The starting design is a nanobody directed at a 4'-phosphopantetheinyl transferase family protein from an unclassified Coxiella.

Target sequence: MSNTWKVIEEKPSLIEGDVHVWRVFLDRPTQGIEKKWKILSPGEQARADRFIQSEHRRRFVTSHAALHTILASYLPELKGRVRCRYNHHGKPYLKDSPLLQFNLSDSSAFALCAVTRNREVGIDIEFMKSGVHVEQIAERFFSPEESQTLKALPAEARLEGFYRIWTLKEAYLKAISQGLSFPLQKFTTDAKAEKDALLWVQGEPEAPAQWSLSPLPSAKGYMAALAVQAPIKSIHYFDWAPG

Starting nanobody: QVQLVESGGGLVQAGDSLRLSCAASGRTSLRAGTGWFRQALGKEREFVAVIQLILERTYYTDSVKGRFTISRDNAKNTVYLQMNSLKPEDTAVYYCARQKVGYDDYVYFLNTFEYWGQGTQVTVSS

The predicted pose of the binder on its target:
């Protein structure tokens, strides 16, 4: 029996070269949601209040309150709420503590938060929705190598293969300075790799050596991936437990 | 520059089906949603349905769930709204719209859509 995700009671020690990945379950009962909402910044509160459906609001409030609480545990000198800012791609960051790097991704009932020091980081999690036209999407938007790899899989494995490629690509894009504007066709991931999944980036011949790109454990029915500036030492996995 | 062209509107009877098409041209974020809003006479424009460009994630307003289906043809860069079991209250001008940038999941309000078609009338008589 493998128990990758650990509930911990004490503030984590974040050693240079390590990555901490937190998993957050978003579909808890609504009891206590007002307390979580109060943790959010005024801007985040305004975004929460714009959701049409209460399910989406609940998930947003839960993931962002967890983000604030997780980040605060690495910055005890702040004694309370951290202040996130957002770049032009919507990626949050800490202006006052720039050496603490993080990235948040959510899909359906789960969020993942990666935390590290002095390294760019990107994380992506996706619920694998059935019925997606994965071969057509890959042919149009992925590199030719990735599209061929997908087509070579047995038909029953193509949905999972697609989400494995997609999450790898999204994690990388969220980590790089060009962000989500960089064309998906101009870099290639290895859908079969368990680590070092970045094969090439057009115009960046050293990128495969500069980035650790790998799939991550997540939850049943989900795919996830992590991109971190190399070198890294280890990845530690924690289940977030509301206090 | 994104251009959106709707087609498929018309006059039908309650219980009938109708399919709207939205042909798109130009470049946009792969994470942006494309979808449909509607405006009945004397009412505010309201969200109907959206499909995300690359993952084909869909979201519907509650009043159309189970009756309307949004889909797309990646090869033709076209989004469809299949409207089944039409009711008189579905009578409206239907607008195709596209977000300029991708937002967090399920953020589909008027102010997140920057590109709009001219609209097509759907009239459902009882």
């Amino acid at each position: 029996m493998s128990n990758t995700w650990k509930v911990i009671e004490e503030k984590p020690s974040l050693i240079e070269g390590d990555v901490h990945v937190w998993r957050v379950f978003l579909d808890r009962p609504t009891q206590g949601i007002e307390k979580k909402w109060k943790i959010l910044s005024p801007g985040e509160q305004a975004r929460a209040d714009r959701f049409i459906q209460s399910e989406h609001r609940r998930r947003f409030v839960t993931s962002h309150a967890a983000l604030h609480t997780i980040l605060a545990s690495y910055l005890p000198e702040l004694k309370g709420r951290v202040r996130c800012r957002y770049n032009h791609h919507g990626k949050p960051y800490l202006k006052d503590s720039p050496l603490l790097q993080f990235n948040l991704s959510d899909s359906s009932a789960f969020a993942l938060c990666a935390v590290t020091r002095n390294r760019e980081v990107g994380i992506d999690i996706e619920f694998m929705k059935s019925g997606v036209h994965v071969e057509q999407i890959a042919e149009r938007f992925f590199s030719p190598e990735e599209s061929q790899t997908l087509k070579a899989l047995p038909a029953e494995a193509r949905l999972e293969g697609f989400y494995r490629i997609w999450t790898l690509k999204e994690a990388y894009l969220k980590a790089i300075s060009q962000g989500l504007s960089f064309p998906l066709q101009k870099f290639t991931t290895d859908a079969k790799a368990e680590k070092d999944a970045l094969l090439w980036v057009q115009g960046e011949p050293e990128a495969p050596a500069q980035w650790s790109l790998s799939p991550l454990p997540s939850a049943k029915g989900y795919m996830a991936a992590l991109a971190v500036q190399a070198p890294i030492k280890s990845i530690h996995y924690f289940d977030w437990a509301p206090g | 520059q994104v251009q959106l062209v709707e087609s498929g509107g018309g006059l039908v009877q309650a219980g009938d089906s109708l399919r709207l098409s939205c042909a798109a041209s130009g470049r946009t974020s792969l994470r942006a949603g494309t979808g449909w809003f509607r405006q009945a006479l004397g009412k505010e424009r309201e969200f109907v349905a959206v499909i995300q460009l690359i993952l084909e994630r869909t979201y519907y307003t509650d009043s159309v769930k189970g009756r309307f289906t949004i889909s797309r043809d990646n090869a033709k860069n076209t989004v469809y709204l299949q409207m089944n079991s039409l009711k008189p209250e579905d009578t409206a001008v239907y607008y195709c719209a596209r977000q300029k940038v991708g937002y967090d999941d399920y953020v589909y309000f008027l102010n997140t859509f920057e590109y709009w078609g001219q609209g097509t009338q759907v009239t459902v008589s009882s």

Numbering runs sequentially along each chain rather than by an antibody scheme, and residues belong to the binder unless marked as the target's. All structures here are predictions, and every change in binding is a computer model's assessment of them, not a measurement.

Leu30 in CDR1 and Ile54 and Leu55 in CDR2 cover a hydrophobic patch that includes target Phe141, Phe162 and Trp166. Beside them, Arg31 and Arg57 form salt bridges with target Glu170 and Glu126, respectively. CDR3 rests against target Arg50 and Phe51. This design is our first reference, and each mutant is built on the reference of the moment.

## Mutant 1

Problem: What does R31H/I54L/R57T/D104E, spanning all three CDRs, do?

Solution: It ranks far lower. No reliable pose emerges, so we have only the old contacts to reason from. Removing both arginines that pair with target glutamates is a plausible cause, but the four substitutions cannot be separated.

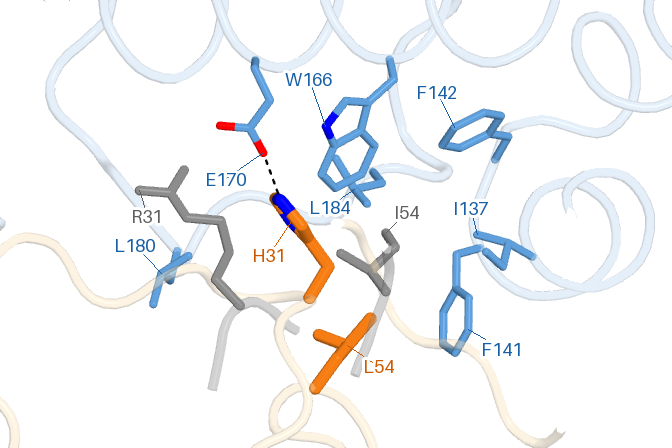
R31H and I54L near target Phe141, Trp166 and Glu170, with old side chains gray, new ones orange and target residues blue. In every panel, a dashed line is a polar contact in that particular model; some don't hold up in repeat predictions, and the text doesn't count them.

## Mutant 2

Problem: How does F109R/L110Y in CDR3 fare?

Solution: It is a better predicted binder and becomes the reference. Arg109 keeps the packing against target Arg50 and Phe51 and adds target Arg47, despite their like charges. Tyr110 reaches target Ile52, whereas leucine had no stable partner. Tyr103 also gains a backbone hydrogen bond with target His89, so the benefit may be spread along the loop.

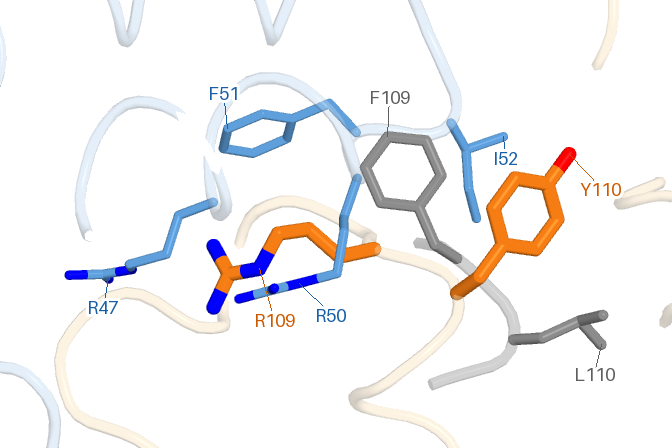
F109R/L110Y by target Arg47, Arg50, Phe51 and Ile52, with the old binder overlaid on the new pose.

## Mutant 3

Problem: What follows from putting proline into CDR1 with L30P?

Solution: The mutant ranks higher, and we carry it forward. In the reference, Leu30 touches only target Phe141, while proline also meets target Leu184. Its ring may steady the loop against this patch, outweighing a lost backbone hydrogen bond from Asn74 to target Arg140.

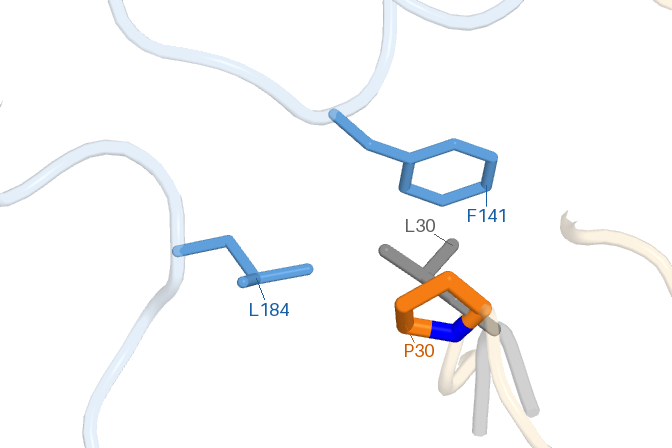
L30P beside target Phe141 and Leu184.

## Mutant 4

Problem: D104Y trades a CDR3 acid for an aromatic ring. What happens?

Solution: It is predicted to impair binding. Asp104 lies near several target acids but forms a salt bridge with target Lys174. Tyrosine instead contacts target Pro92 and hydrogen-bonds to target Asn103. In this version of the loop, that apparently does not repay the lost bridge.

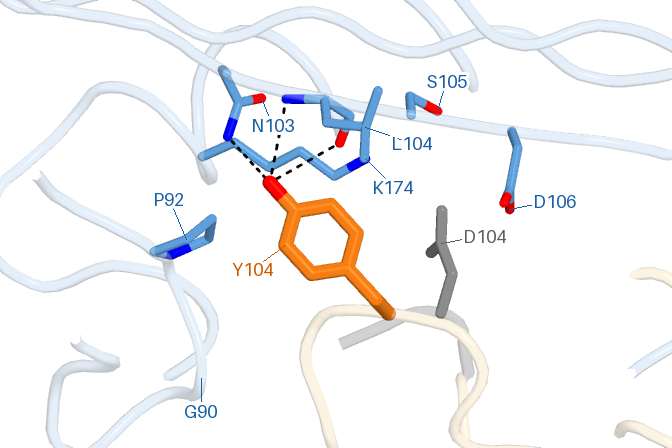
D104Y among target Pro92, Asn103 and Lys174.

## Mutant 5

Problem: How does the isomer swap L55I in CDR2 compare?

Solution: It is far inferior by the score. Leucine nestles against target Phe162, Tyr163 and Trp166, and isoleucine loses the tyrosine. Branching next to the backbone may fit this aromatic pocket poorly, though the contact change is modest for so large a drop.

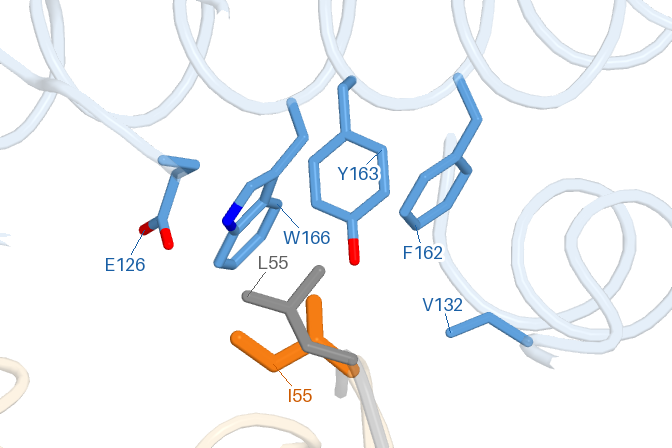
L55I against target Phe162, Tyr163 and Trp166.

## Mutant 6

Problem: Where does Y106K/V107Y/N111D in CDR3 rank?

Solution: It ranks higher and is the new reference. Tyr106 leaned on target His89, whereas lysine forms salt bridges with target Asp124 and Glu126 and hydrogen-bonds to target Ser105 and the backbone of target Ile125. An amine is a natural partner for this acidic site. Val107 only grazed target Ile52, but tyrosine lies against target Phe51, His56 and Asp106. Position 111 stays on target Arg50. No single substitution can claim the gain.

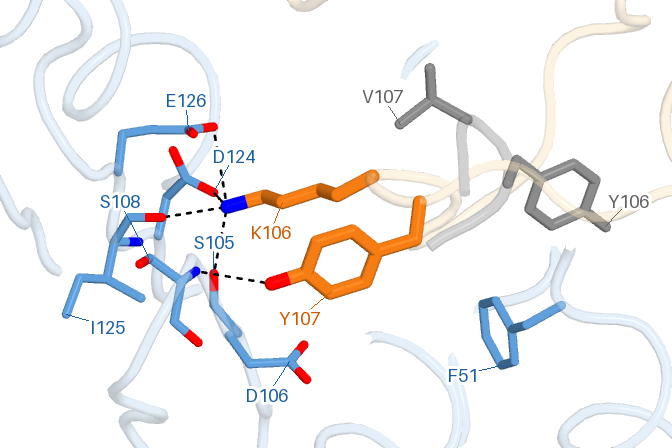
Y106K and V107Y near target Phe51, Asp124 and Glu126, with the old binder overlaid on the new pose.

## Mutant 7

Problem: What comes of lengthening a CDR3 side chain with V101L?

Solution: It is predicted to be tolerated, with no clear gain, so the reference stands. Neither side chain holds a lasting contact with the target.

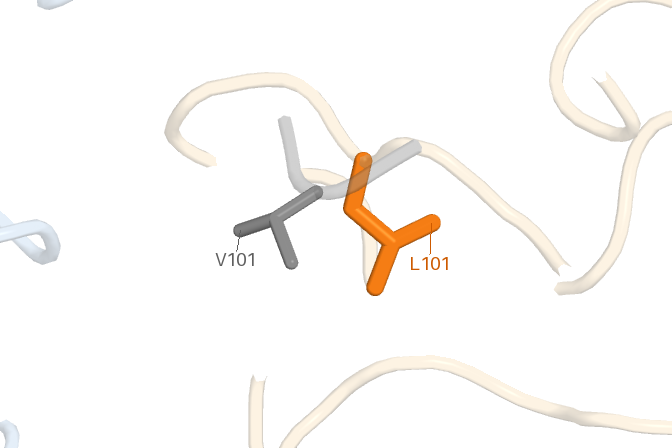
V101L, with no target residue near enough to draw.

## Mutant 8

Problem: L53F/F113A adds a ring in CDR2 and removes one in CDR3. What is the net result?

Solution: It is a poorer predicted binder. Either residue at 53 merely brushes target Ile137, while Ala113 gives up a faint contact with target Ile52. Tyr108 and Tyr110 lose backbone hydrogen bonds to target Ile52 and Arg50, so Phe113 may support the shape of CDR3, although either substitution could be responsible.

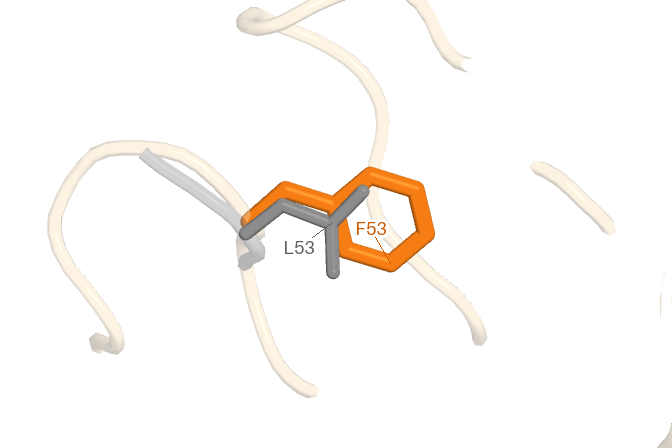
L53F, with no target residue within drawing range.

## Mutant 9

Problem: What does R57T in CDR2 do on its own?

Solution: It is predicted to be damaging. Arginine's salt bridge with target Glu126 disappears, and the short, neutral threonine scarcely reaches target Lys129. The charge pair appears to matter.

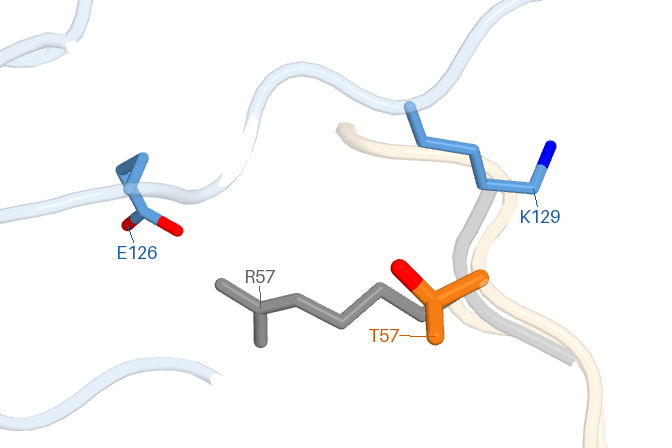
R57T near target Glu126 and Lys129.

## Mutant 10

Problem: How does L55Y in CDR2 compare with the reference?

Solution: It ranks lower. Tyrosine hydrogen-bonds to target Glu126 but abandons leucine's packing with target Phe162, Tyr163 and Trp166. Its hydroxyl probably favors a polar partner at the expense of filling the pocket.

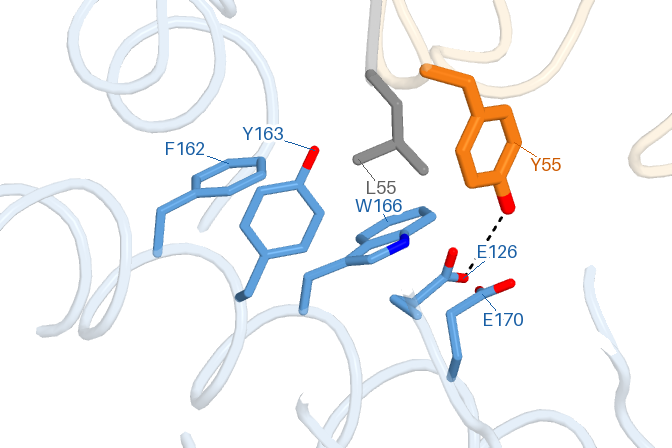
L55Y with target Glu126, Phe162, Tyr163 and Trp166.

## Mutant 11

Problem: What should we expect of R31Y/L55Y/E56G/K106S, which alters every CDR?

Solution: It is a much poorer predicted binder, and it cannot be placed on the target with confidence. The substitutions remove the charges that Arg31 and Lys106 offer to target acids, Leu55 from its pocket, and the Glu56 side chain from target His133. We cannot apportion the loss among them.

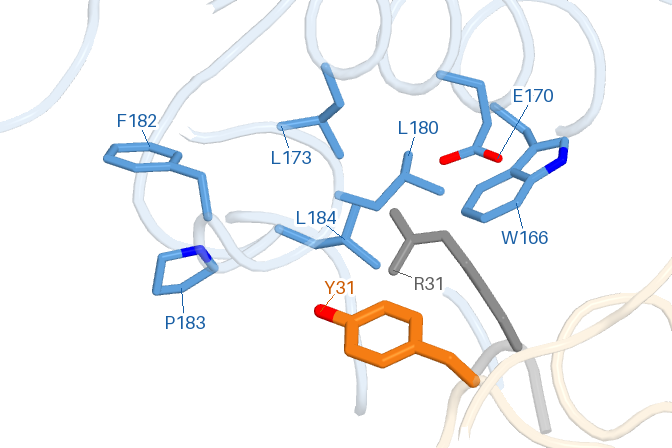
R31Y near target Trp166, Glu170 and Leu180, with the mutant overlaid on the reference pose.

## Mutant 12

Problem: What is the effect of Y59N at the end of CDR2?

Solution: The ranking is essentially unchanged, and we keep the reference. Tyrosine's packing against target His56 fades to a light touch, while Tyr60 gains a backbone hydrogen bond to target Gln53, perhaps in compensation.

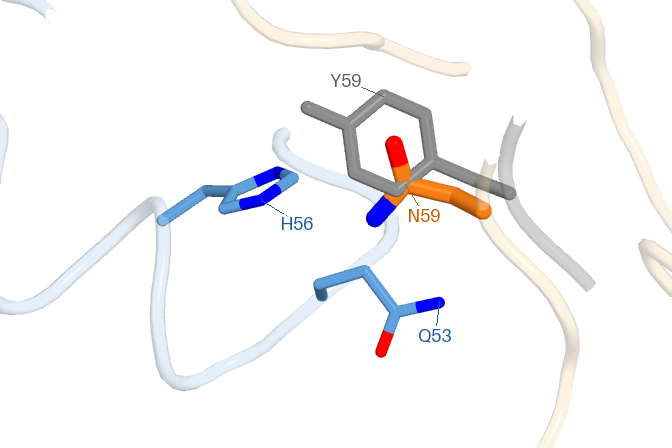
Y59N beside target Gln53 and His56.

## Mutant 13

Problem: Which way does D111F in CDR3 move the prediction?

Solution: It is predicted to impair binding. Aspartate rested on target Arg50, while Phe111 bonds to it backbone to backbone and contacts target Phe51 and Ile52. However, Tyr107 loses target Phe51 and His56, suggesting that the two binder rings compete for one surface.

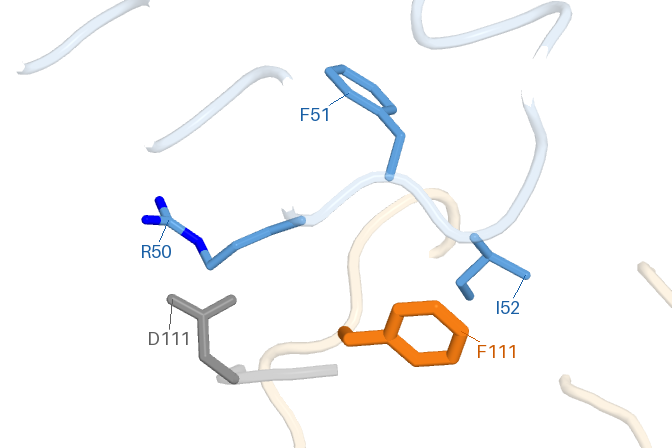
D111F by target Arg50, Phe51 and Ile52, with the old binder overlaid on the new pose.

## Mutant 14

Problem: How does F113N, at the base of CDR3, fare?

Solution: It is inferior by the score. Only a glancing contact with target Ile52 is lost directly, but Pro30, Arg31 and Ile54 each lose some packing too. The phenylalanine may therefore act indirectly, by supporting the binding loops.

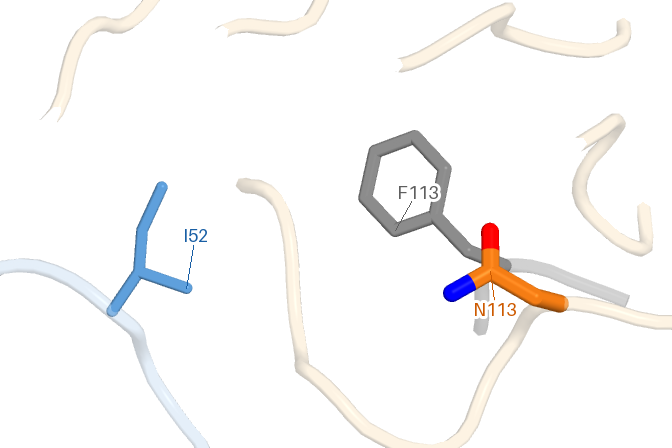
F113N near target Ile52.

## Mutant 15

Problem: E56L/Y59N/D105I removes an acid from both CDR2 and CDR3. What results?

Solution: The mutant ranks lower. Leu56 still touches target His133 but lacks glutamate's hydrogen bonds to it, and Ile105 forfeits a salt bridge with target Arg47. Asn59 hydrogen-bonds to target Gln53. Since Y59N alone is neutral, one or both lost acids are the likelier cause.

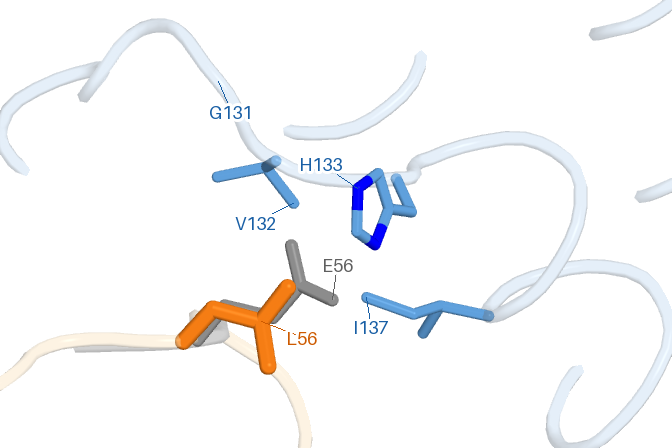
E56L beside target Val132, His133 and Ile137.

## Mutant 16

Problem: What happens when V101L/G102D/Y103P/D104Y rewrites a stretch of CDR3?

Solution: The set is predicted to be advantageous and becomes the reference. Tyr104 takes over much of the site Tyr103 held, against target Gly90, Lys91, Pro92, Asn103 and Lys174, and hydrogen-bonds to the backbones of target His89 and Leu104. Asp102 also engages target His89, which Leu101 and Pro103 only skim.

Recall that D104Y alone ranks lower in an earlier reference. Here it has no neighboring tyrosine to compete with, and the aspartate it replaces has already lost its salt bridge. Either difference might explain the reversal.

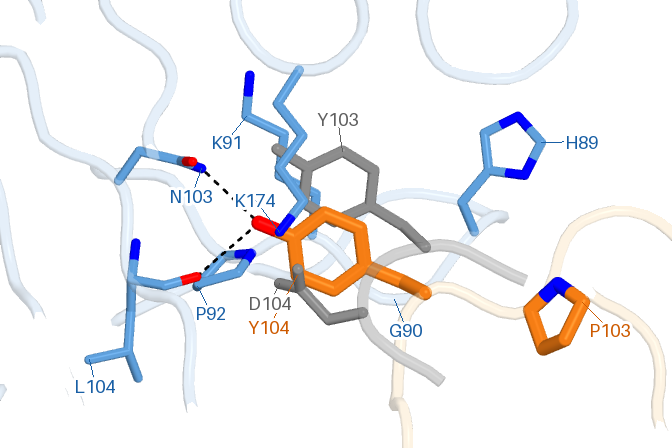
Y103P and D104Y among target His89, Pro92, Asn103 and Lys174.

## Mutant 17

Problem: How does L55F/Y108F, in CDR2 and CDR3, compare?

Solution: It ranks about level, so the reference stays. Phe55 keeps leucine's contacts, including target Phe162, Tyr163 and Trp166, which neither isoleucine nor tyrosine fully manages. Position 108 bonds to target Ile52 through its backbone, which needs no hydroxyl.

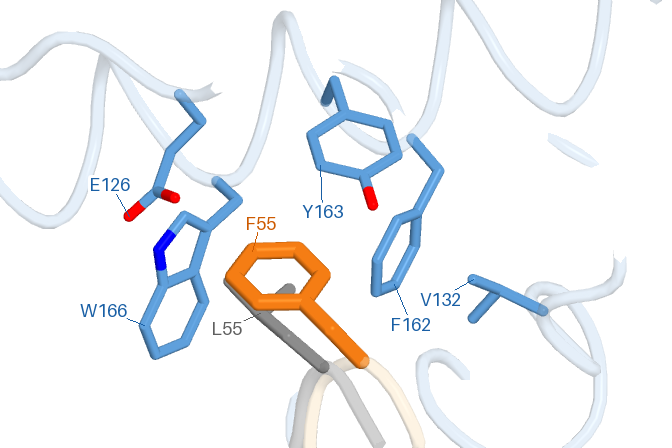
L55F against target Glu126, Phe162, Tyr163 and Trp166.

## What the target asks of a binder

The best design is mutant 16, a far better predicted binder than the start. It carries L30P/V101L/G102D/Y103P/D104Y/Y106K/V107Y/F109R/L110Y/N111D.

Final nanobody: QVQLVESGGGLVQAGDSLRLSCAASGRTSPRAGTGWFRQALGKEREFVAVIQLILERTYYTDSVKGRFTISRDNAKNTVYLQMNSLKPEDTAVYYCARQKLDPYDKYYRYDTFEYWGQGTQVTVSS

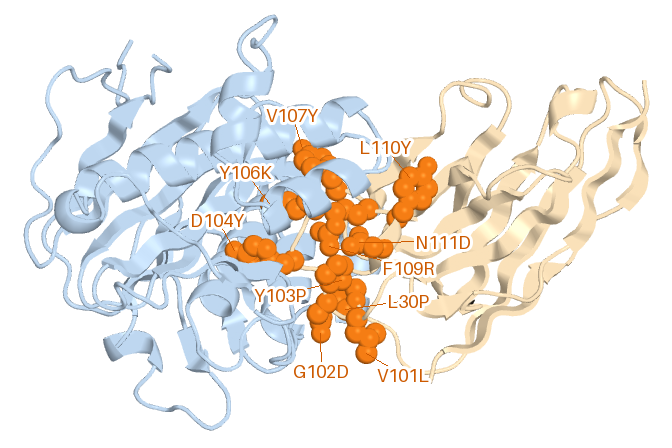
The final complex, with the target pale blue, the binder pale orange and side chains that differ from the start as orange spheres.

The predictions favor nonpolar side chains on the target's aromatic patch: Pro30, Ile54, and leucine or phenylalanine at 55. They favor positive charges at 31, 57 and 106, facing target Glu170, Glu126 and Asp124, and probably acids at 56 and 105. In CDR3, the preferred design sets one tyrosine against the target strand around Pro92, with Tyr107 and Tyr110 on target Phe51 and Ile52.

Positions 59, 101 and 108 accept the substitutions tried. The predictions argue against isoleucine or tyrosine at 55, adjacent tyrosines at 103 and 104, phenylalanine at 111, stripping out salt bridges, and shrinking Phe113, even though it hardly meets the target.